# Side-chain swaps in a minibinder against Porphyromonas phosphoglycerate mutase

This site on Porphyromonas phosphoglycerate mutase posed a mixed chemical problem. Its aromatic and aliphatic side chains offered nonpolar surface to bury, but they lay among charged residues and exposed backbone groups, which need polar partners once water is displaced. All structures here were computed, and every statement about binding rests on prediction rather than measurement.

Target sequence: MKLLLIRHTSVDVKPGLCYGASDVPLRDSFCEEAALVKTRLSGYQIDQAFTSPLSRCKRLAEYCGFPHAVADSRLIERNFGAWEGLEYARINDPQLHLWYDDFVHTRATEGESFMDVVHRTEGFLEELKETIPPPHTSALFTHGGVITALRFLVEHCSLDNILDLQVPYGTVYPLEL

Starting 78-residue binder: SLESQIMLFLIMLLMRLRNRKAFLKDAVEKGRADEEFPDGLTVEEVEEMIEEVKEEMMKRLGINKEELEEFIMNFFNS

Predicted complex (target, then binder):
Amino acid sequence: MKLLLIRHTSVDVKPGLCYGASDVPLRDSFCEEAALVKTRLSGYQIDQAFTSPLSRCKRLAEYCGFPHAVADSRLIERNFGAWEGLEYARINDPQLHLWYDDFVHTRATEGESFMDVVHRTEGFLEELKETIPPPHTSALFTHGGVITALRFLVEHCSLDNILDLQVPYGTVYPLEL
Amino acid sequence: SLESQIMLFLIMLLMRLRNRKAFLKDAVEKGRADEEFPDGLTVEEVEEMIEEVKEEMMKRLGINKEELEEFIMNFFNS
Repeated sequence: MKLLLIRHTSVDVKPGLCYGASDVPLRDSFCEEAALVKTRLSGYQIDQAFTSPLSRCKRLAEYCGFPHAVADSRLIERNFGAWEGLEYARINDPQLHLWYDDFVHTRATEGESFMDVVHRTEGFLEELKETIPPPHTSALFTHGGVITALRFLVEHCSLDNILDLQVPYGTVYPLEL
Repeated sequence: SLESQIMLFLIMLLMRLRNRKAFLKDAVEKGRADEEFPDGLTVEEVEEMIEEVKEEMMKRLGINKEELEEFIMNFFNS
């Protein structure tokens, strides 16, 4: 089956703000960015759509013609727990330095590691394989960290190359499952 | 790749230096000048180290300062 991994458009937050599971506002350029995403989706026959329940994804799904995209909490960005809403530079939590050493396995305080995101998205993919017809194309409106986790799972990439798996805002990334 | 691993290390080093700078500036501004500082570094010395790391990243990526900030923010933005 084919997946279209869609990263939401740019957000209006202070540079260096830590957020993931927090619902943050979109930039005023939303309509311009979303129009480009909709163009990038043209030429695909999309049989169903799924979305993170966070507004930055749901608004994009709605703009692109999927107001009934199925919300799934497994598509929410990494939860940074106690760090959410703080500037990275001003976090005084000792756990942050452990996370800098190994962000793949280290959990944010009261939050998730990258591997926690991998595990919940693996469960989502397993459910898709059981419920969605193999020739179908599914659109997934989600976040940067979730796309990185899905690419890691499906493309069998090394964790040493995790920077290479990132995609820009408004990217449509086709992935064969 | 080795280059991707080096770049990830430089990103994390930059974030550590930014944390150190913010801590030192807060201590100075609040009159905690007699508070012990790890390694004895000043705000100015930490700023110089930050610029050195940024210059190394820009050289390796072949990008300017504005593009570097976008690169770093894309890694940390959700």

The binder met the target mainly through helices 1 and 4. Each trial was made from, and compared with, the best design so far, called the template.

Trial 1. A22V replaced a helix 1 alanine that rested against target A89. In this binder, the swap greatly boosted predicted binding, and the variant became the template. Valine kept the same partner, while binder F76 gained a contact with target Y100. The two extra methyl groups probably filled space beside the target, although the contacts did not explain so large a gain.

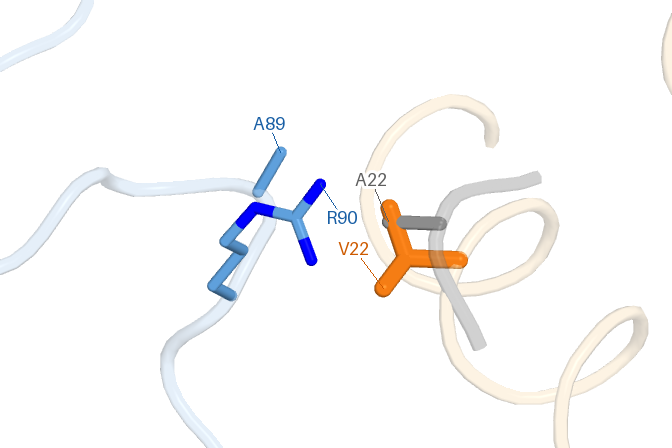
A22V beside target A89 and R90, with the old side chain in gray, the new one in orange and target residues in blue. Only one of the repeated predictions is pictured each time, with dashes for its possible hydrogen bonds; only those that persist from model to model count as bonds in the text.

Trial 2. F23H changed a helix 1 phenylalanine that lay across target R90, I91 and N92. Against the target, the variant was predicted to perform on par with the template, which was retained. Histidine still contacted target R90 and N92 and formed a hydrogen bond to the I91 backbone. That bond may have offset the loss of nonpolar ring surface.

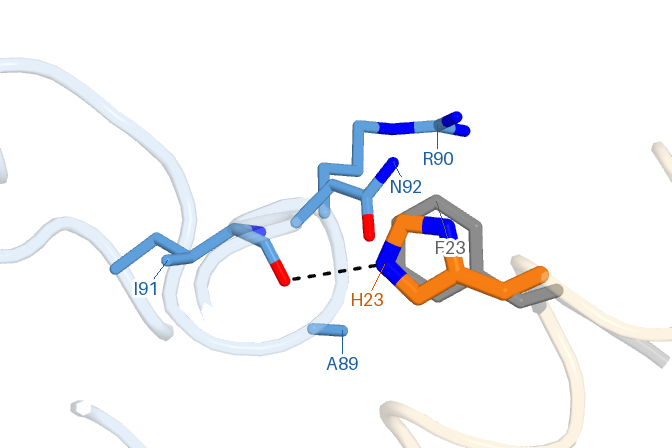
F23H with target A89, R90, I91 and N92.

Trial 3. F75H altered a helix 4 residue that contacted target F103, L163 and Q166 and hydrogen-bonded to the last through its own backbone. Swapping in histidine left a weaker predicted binder, and the template stood. Only target L163 remained a partner, through packing and a hydrogen bond to its backbone. A polar ring probably suited these largely hydrophobic surroundings poorly.

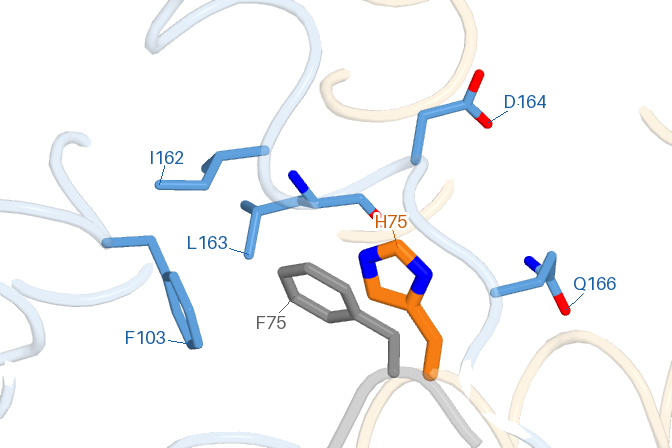
F75H with target F103, I162, L163 and Q166.

Trial 4. F23R put arginine in place of the helix 1 ring that covered target R90, I91 and N92. The change hurt predicted binding and was dropped. Arginine only grazed target N92, and binder N19 lost its hydrogen bond to the target Y88 backbone. A flexible cation apparently could not replace the packing of a ring, and target R90 may have repelled it.

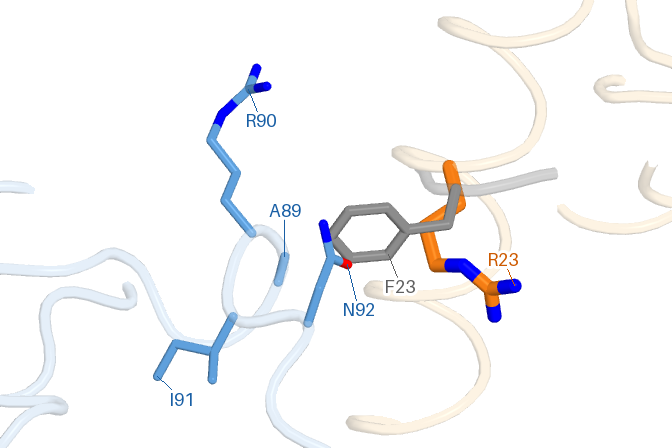
F23R beside target residues A89 to N92.

Trial 5. R18M removed the charge from a helix 1 residue that made only marginal contact with target A89. The swap reduced predicted binding and was not kept. Methionine was equally peripheral, and binder M73 gained a contact with target P15. These contacts did not account for the decline.

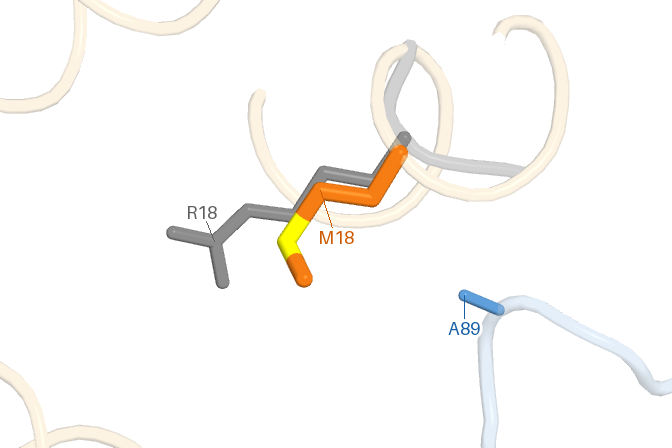
R18M near target A89.

Trial 6. R16I replaced a helix 1 arginine that formed a salt bridge with target D101, hydrogen-bonded to the target H97 backbone and lay against target Y100. The variant was predicted to perform worse than the template and was set aside. Isoleucine contacted target H97 and Y100 but made neither polar interaction. Elsewhere, binder F75 reached target I162 and binder Q5 left target D160. Depriving target D101 of its positive partner was the likely cost.

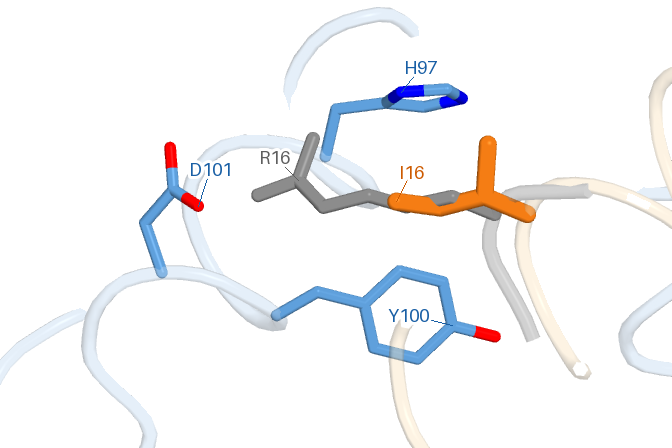
R16I with target H97, Y100 and D101.

Trial 7. M73L exchanged a helix 4 methionine that only brushed target G16. Swapping in leucine left an about equally good binder in the predictions, so the template was unchanged. Leucine settled against target P15. This small contact at the interface margin seemed to offer little advantage.

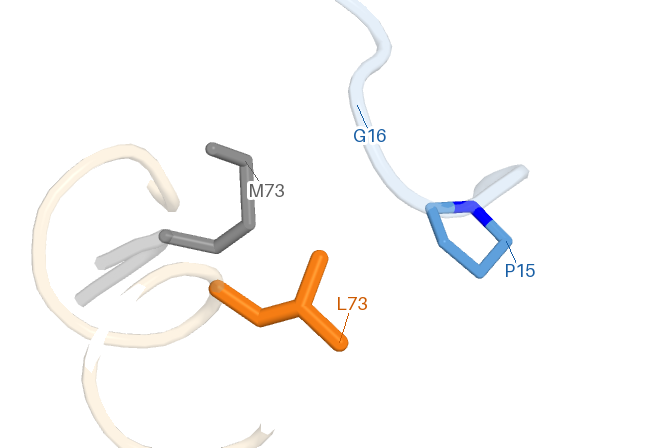
M73L near target P15 and G16.

Trial 8. N19Y replaced a helix 1 asparagine that hydrogen-bonded to target H97 and to the backbones of target Y88, A89 and I91, while also touching A89 and H97. The change hurt computed binding and was discarded. Tyrosine kept the packing but traded that network for a hydrogen bond to target N92. Binder V22 and F23 lost contact with target A89 and I91, respectively. The bulky ring probably crowded its neighbours while leaving backbone groups unpaired.

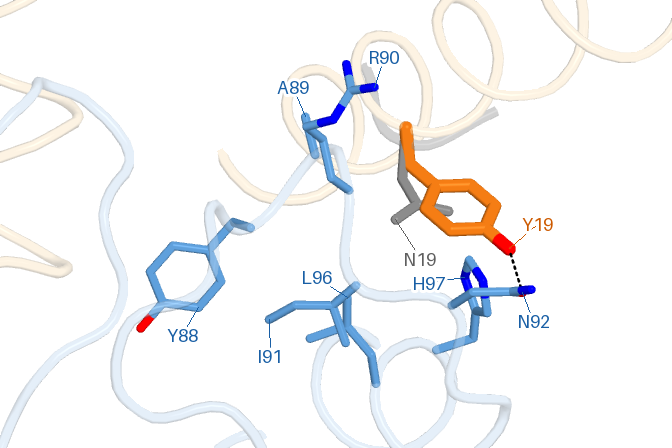
N19Y with target Y88, A89, I91, N92 and H97.

Trial 9. N19Q/F23R lengthened the same hydrogen-bonding amide and replaced the nearby ring lying on target R90, I91 and N92. Together, the swaps reduced predicted binding, and neither was kept. Glutamine still touched target A89 and bonded to target H97 and the I91 backbone, but lost the other backbone bonds. Arginine scarcely reached target N92, although binder D26 gained a salt bridge with target R90. Because F23R had been unfavorable alone, the effect of N19Q remained uncertain.

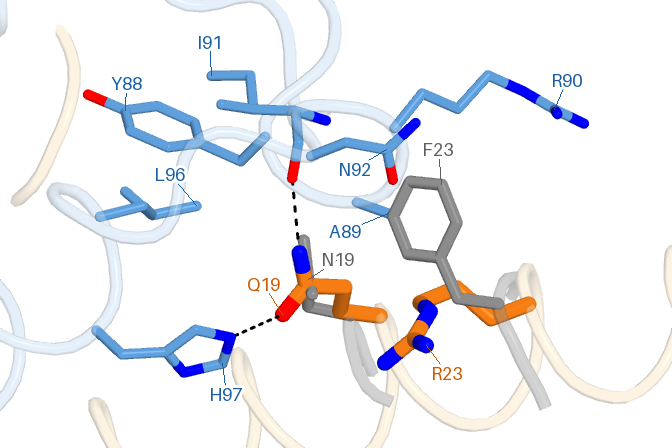
N19Q/F23R with target residues Y88 to N92, L96 and H97.

Trial 10. M7I/F23H changed two helix 1 residues, a methionine touching target L163 and the phenylalanine over target R90, I91 and N92. The variant was computed to perform on par with the template, which stayed in place. Isoleucine preserved the contact with target L163, and histidine behaved as in trial 2. Since F23H alone had made little difference, binder position 7 appeared to accept either hydrophobic side chain.

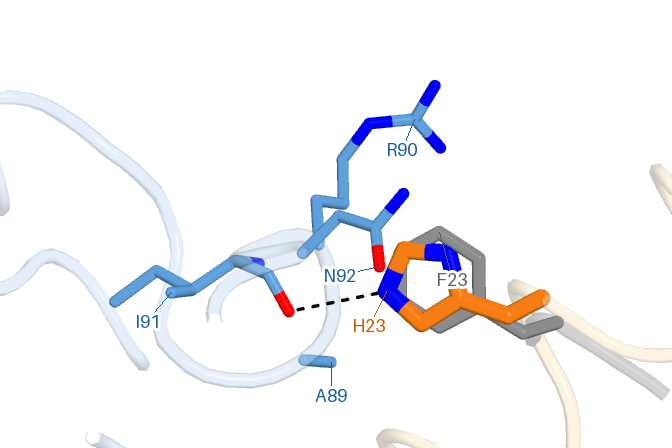
The F23H swap of M7I/F23H, with target residues A89 to N92.

Trial 11. F76L reduced the size of a helix 4 residue lodged against target Y88, W99 and Y100. Swapping in leucine gave a stronger predicted binder, which became the template. Leucine retained target Y88 and W99 but not Y100. Nearby, binder M73 reached target Y88, and binder N74 exchanged a hydrogen bond to target R7 for bonding and packing with target Y169. The smaller side chain may have let helix 4 seat better while still reaching both aromatic rings.

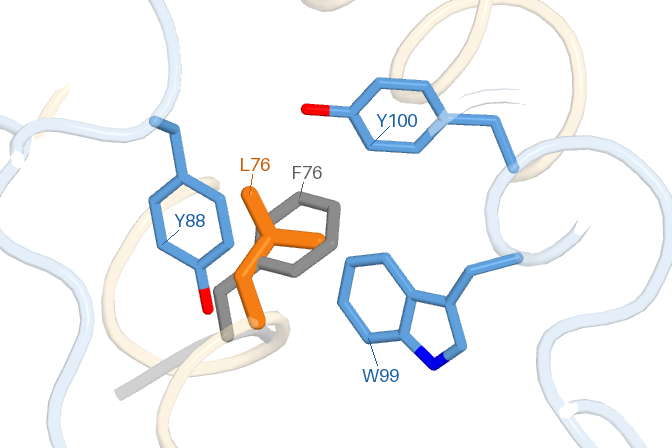
F76L with target Y88, W99 and Y100.

Trial 12. F75I replaced the helix 4 phenylalanine that now contacted target F103, I162, L163 and Q166, with its backbone bonded to Q166. The change was about neutral for predicted binding and was not carried forward. Isoleucine touched only target L163, which gained binder L8 as a partner and lost binder I11 and F71. Histidine had been similarly restricted yet fared worse, suggesting that nonpolar character mattered more here than reach.

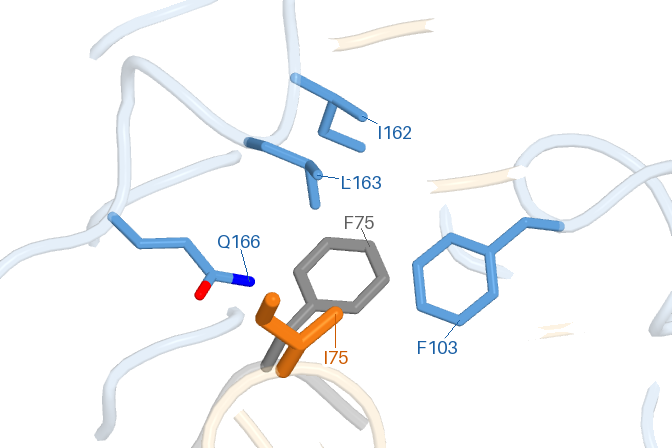
F75I with target F103, I162, L163 and Q166.

Trial 13. S4A/R16K altered two polar residues of helix 1. The serine had hydrogen-bonded to target D164, while the arginine had engaged target Y100, D101 and the H97 backbone. The pair boosted predicted binding, and both swaps entered the template. Alanine made only glancing contacts. Lysine lost the backbone bond but kept the salt bridge to target D101 and lay against H97 and Y100. Binder L8 gained target I162 and L163, and binder L76 gained target F103, whereas binder N19 and N74 lost some packing. Closer hydrophobic contact may have outweighed the lost hydrogen bonds, but neither swap could be credited alone.

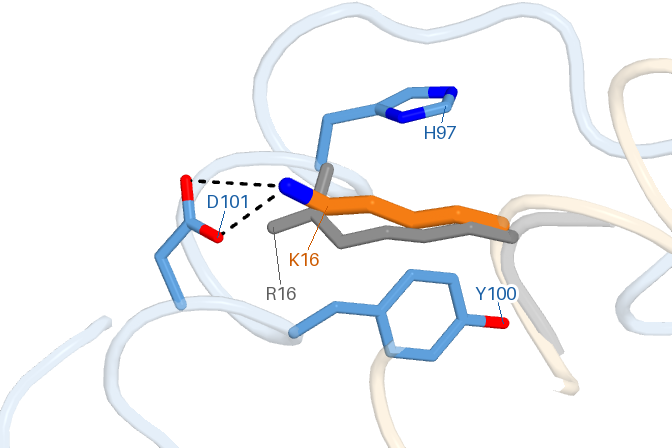
The R16K swap of S4A/R16K, with target H97, Y100 and D101.

Trial 14. L76V shortened the helix 4 leucine that now spanned target Y88, W99 and F103. The variant was predicted to perform worse than the template and was dropped. Valine retained only target Y88, adding a hydrogen bond from its own backbone, and binder L8 lost target I162 and L163. Although binder N19 recovered some contacts, valine was probably too short to bridge the aromatic cluster.

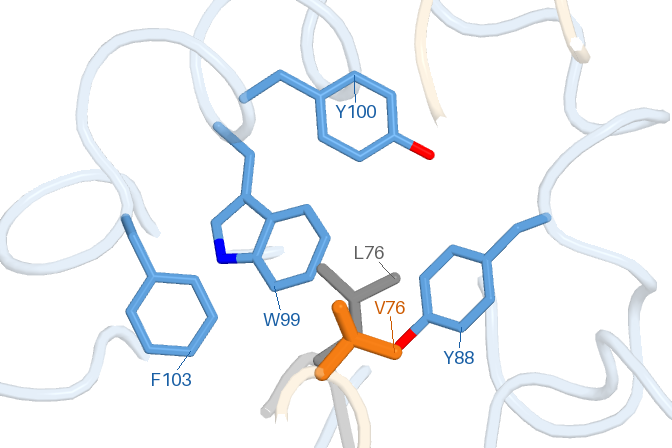
L76V with target Y88, W99, Y100 and F103.

Trial 15. L76W enlarged the same leucine between target Y88, W99 and F103. Swapping in tryptophan left a far weaker predicted binder, so leucine stayed. The indole contacted target W99 and F103 but not Y88. Binder L8, M73 and F75 lost target I162, Y88 and F103, respectively, despite gains at binder N19 and S78. The large ring probably displaced the surrounding interface, consistent with a preference for intermediate size here.

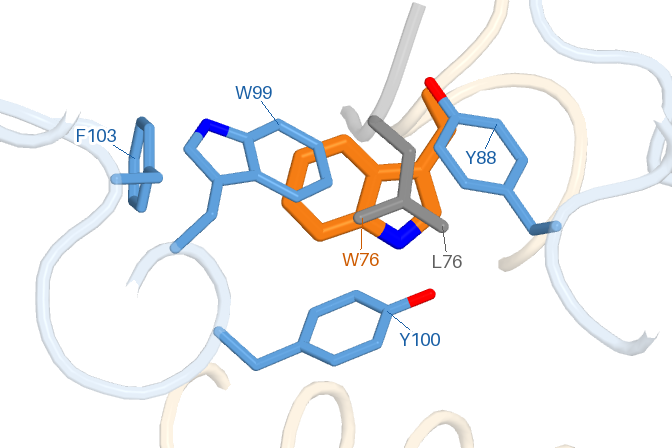
L76W with target Y88, W99, Y100 and F103.

Trial 16. F23H/K59R changed the helix 1 ring over target R90, I91 and N92, together with a helix 3 lysine that had no persistent target contact. The double change severely hurt predicted binding and was rejected. Histidine repeated its earlier contacts, and arginine found no lasting target partner. Binder L8 lost target I162 and L163, and binder M73 lost target Y88, while binder N19 and N77 gained hydrogen bonds. The local contacts did not explain so large a fall. F23H had been tolerated only on an earlier template, so the loss could not be assigned to K59R alone.

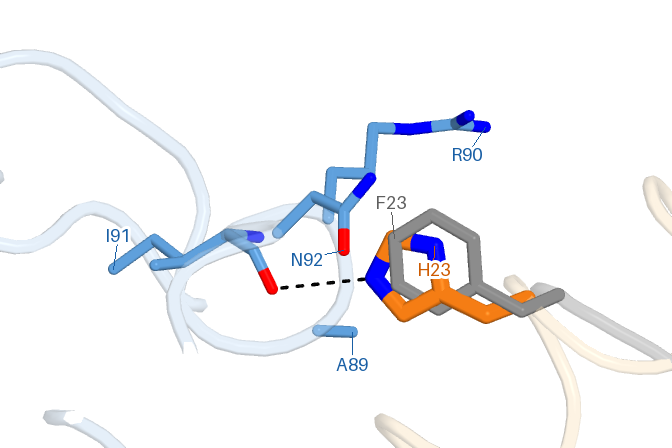
The F23H swap of F23H/K59R, with target residues A89 to N92.

The best design overall came from trial 13. It carried S4A/R16K/A22V/F76L, had a confidently modelled interface and was predicted to bind far better than the starting binder.

Final sequence: SLEAQIMLFLIMLLMKLRNRKVFLKDAVEKGRADEEFPDGLTVEEVEEMIEEVKEEMMKRLGINKEELEEFIMNFLNS

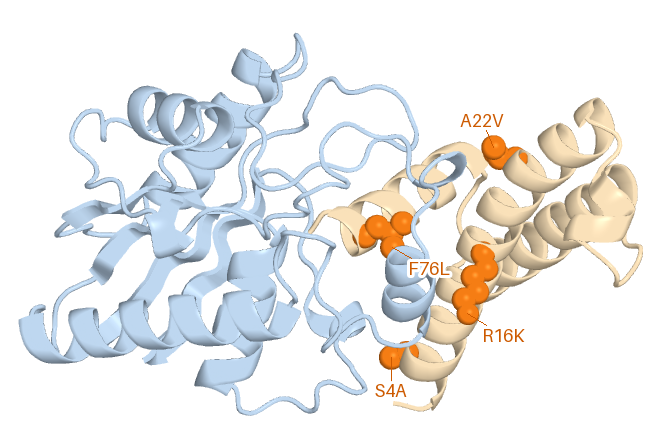
The final complex, with the target in pale blue, the binder in pale orange and side chains that differ from the start as orange spheres.

The predictions favored closely sized hydrophobic side chains at the centre of the interface. Binder position 76 did best with leucine against target Y88, W99 and F103, while position 75 accepted phenylalanine or isoleucine beside target L163. Valine was strongly preferred to alanine at position 22, next to target A89 and R90. Binder M7, L8, I11 and F71 also surrounded target L163, and binder M12 and M15 covered target Y100, although of these only position 7 was varied.

Around this core, the predictions favored asparagine at binder position 19 for bonding to the target backbone and H97, a cation at 16 opposite target D101, and a ring at 23, most dependably phenylalanine. Lysine at 16 and alanine at 4 were supported only as a pair. The predictions argued against valine or aromatic rings at 76, especially tryptophan, and against histidine at 75, tyrosine at 19, arginine at 23 and isoleucine at 16. They also disfavored R18M and the F23H/K59R pair, for reasons the contacts left unclear.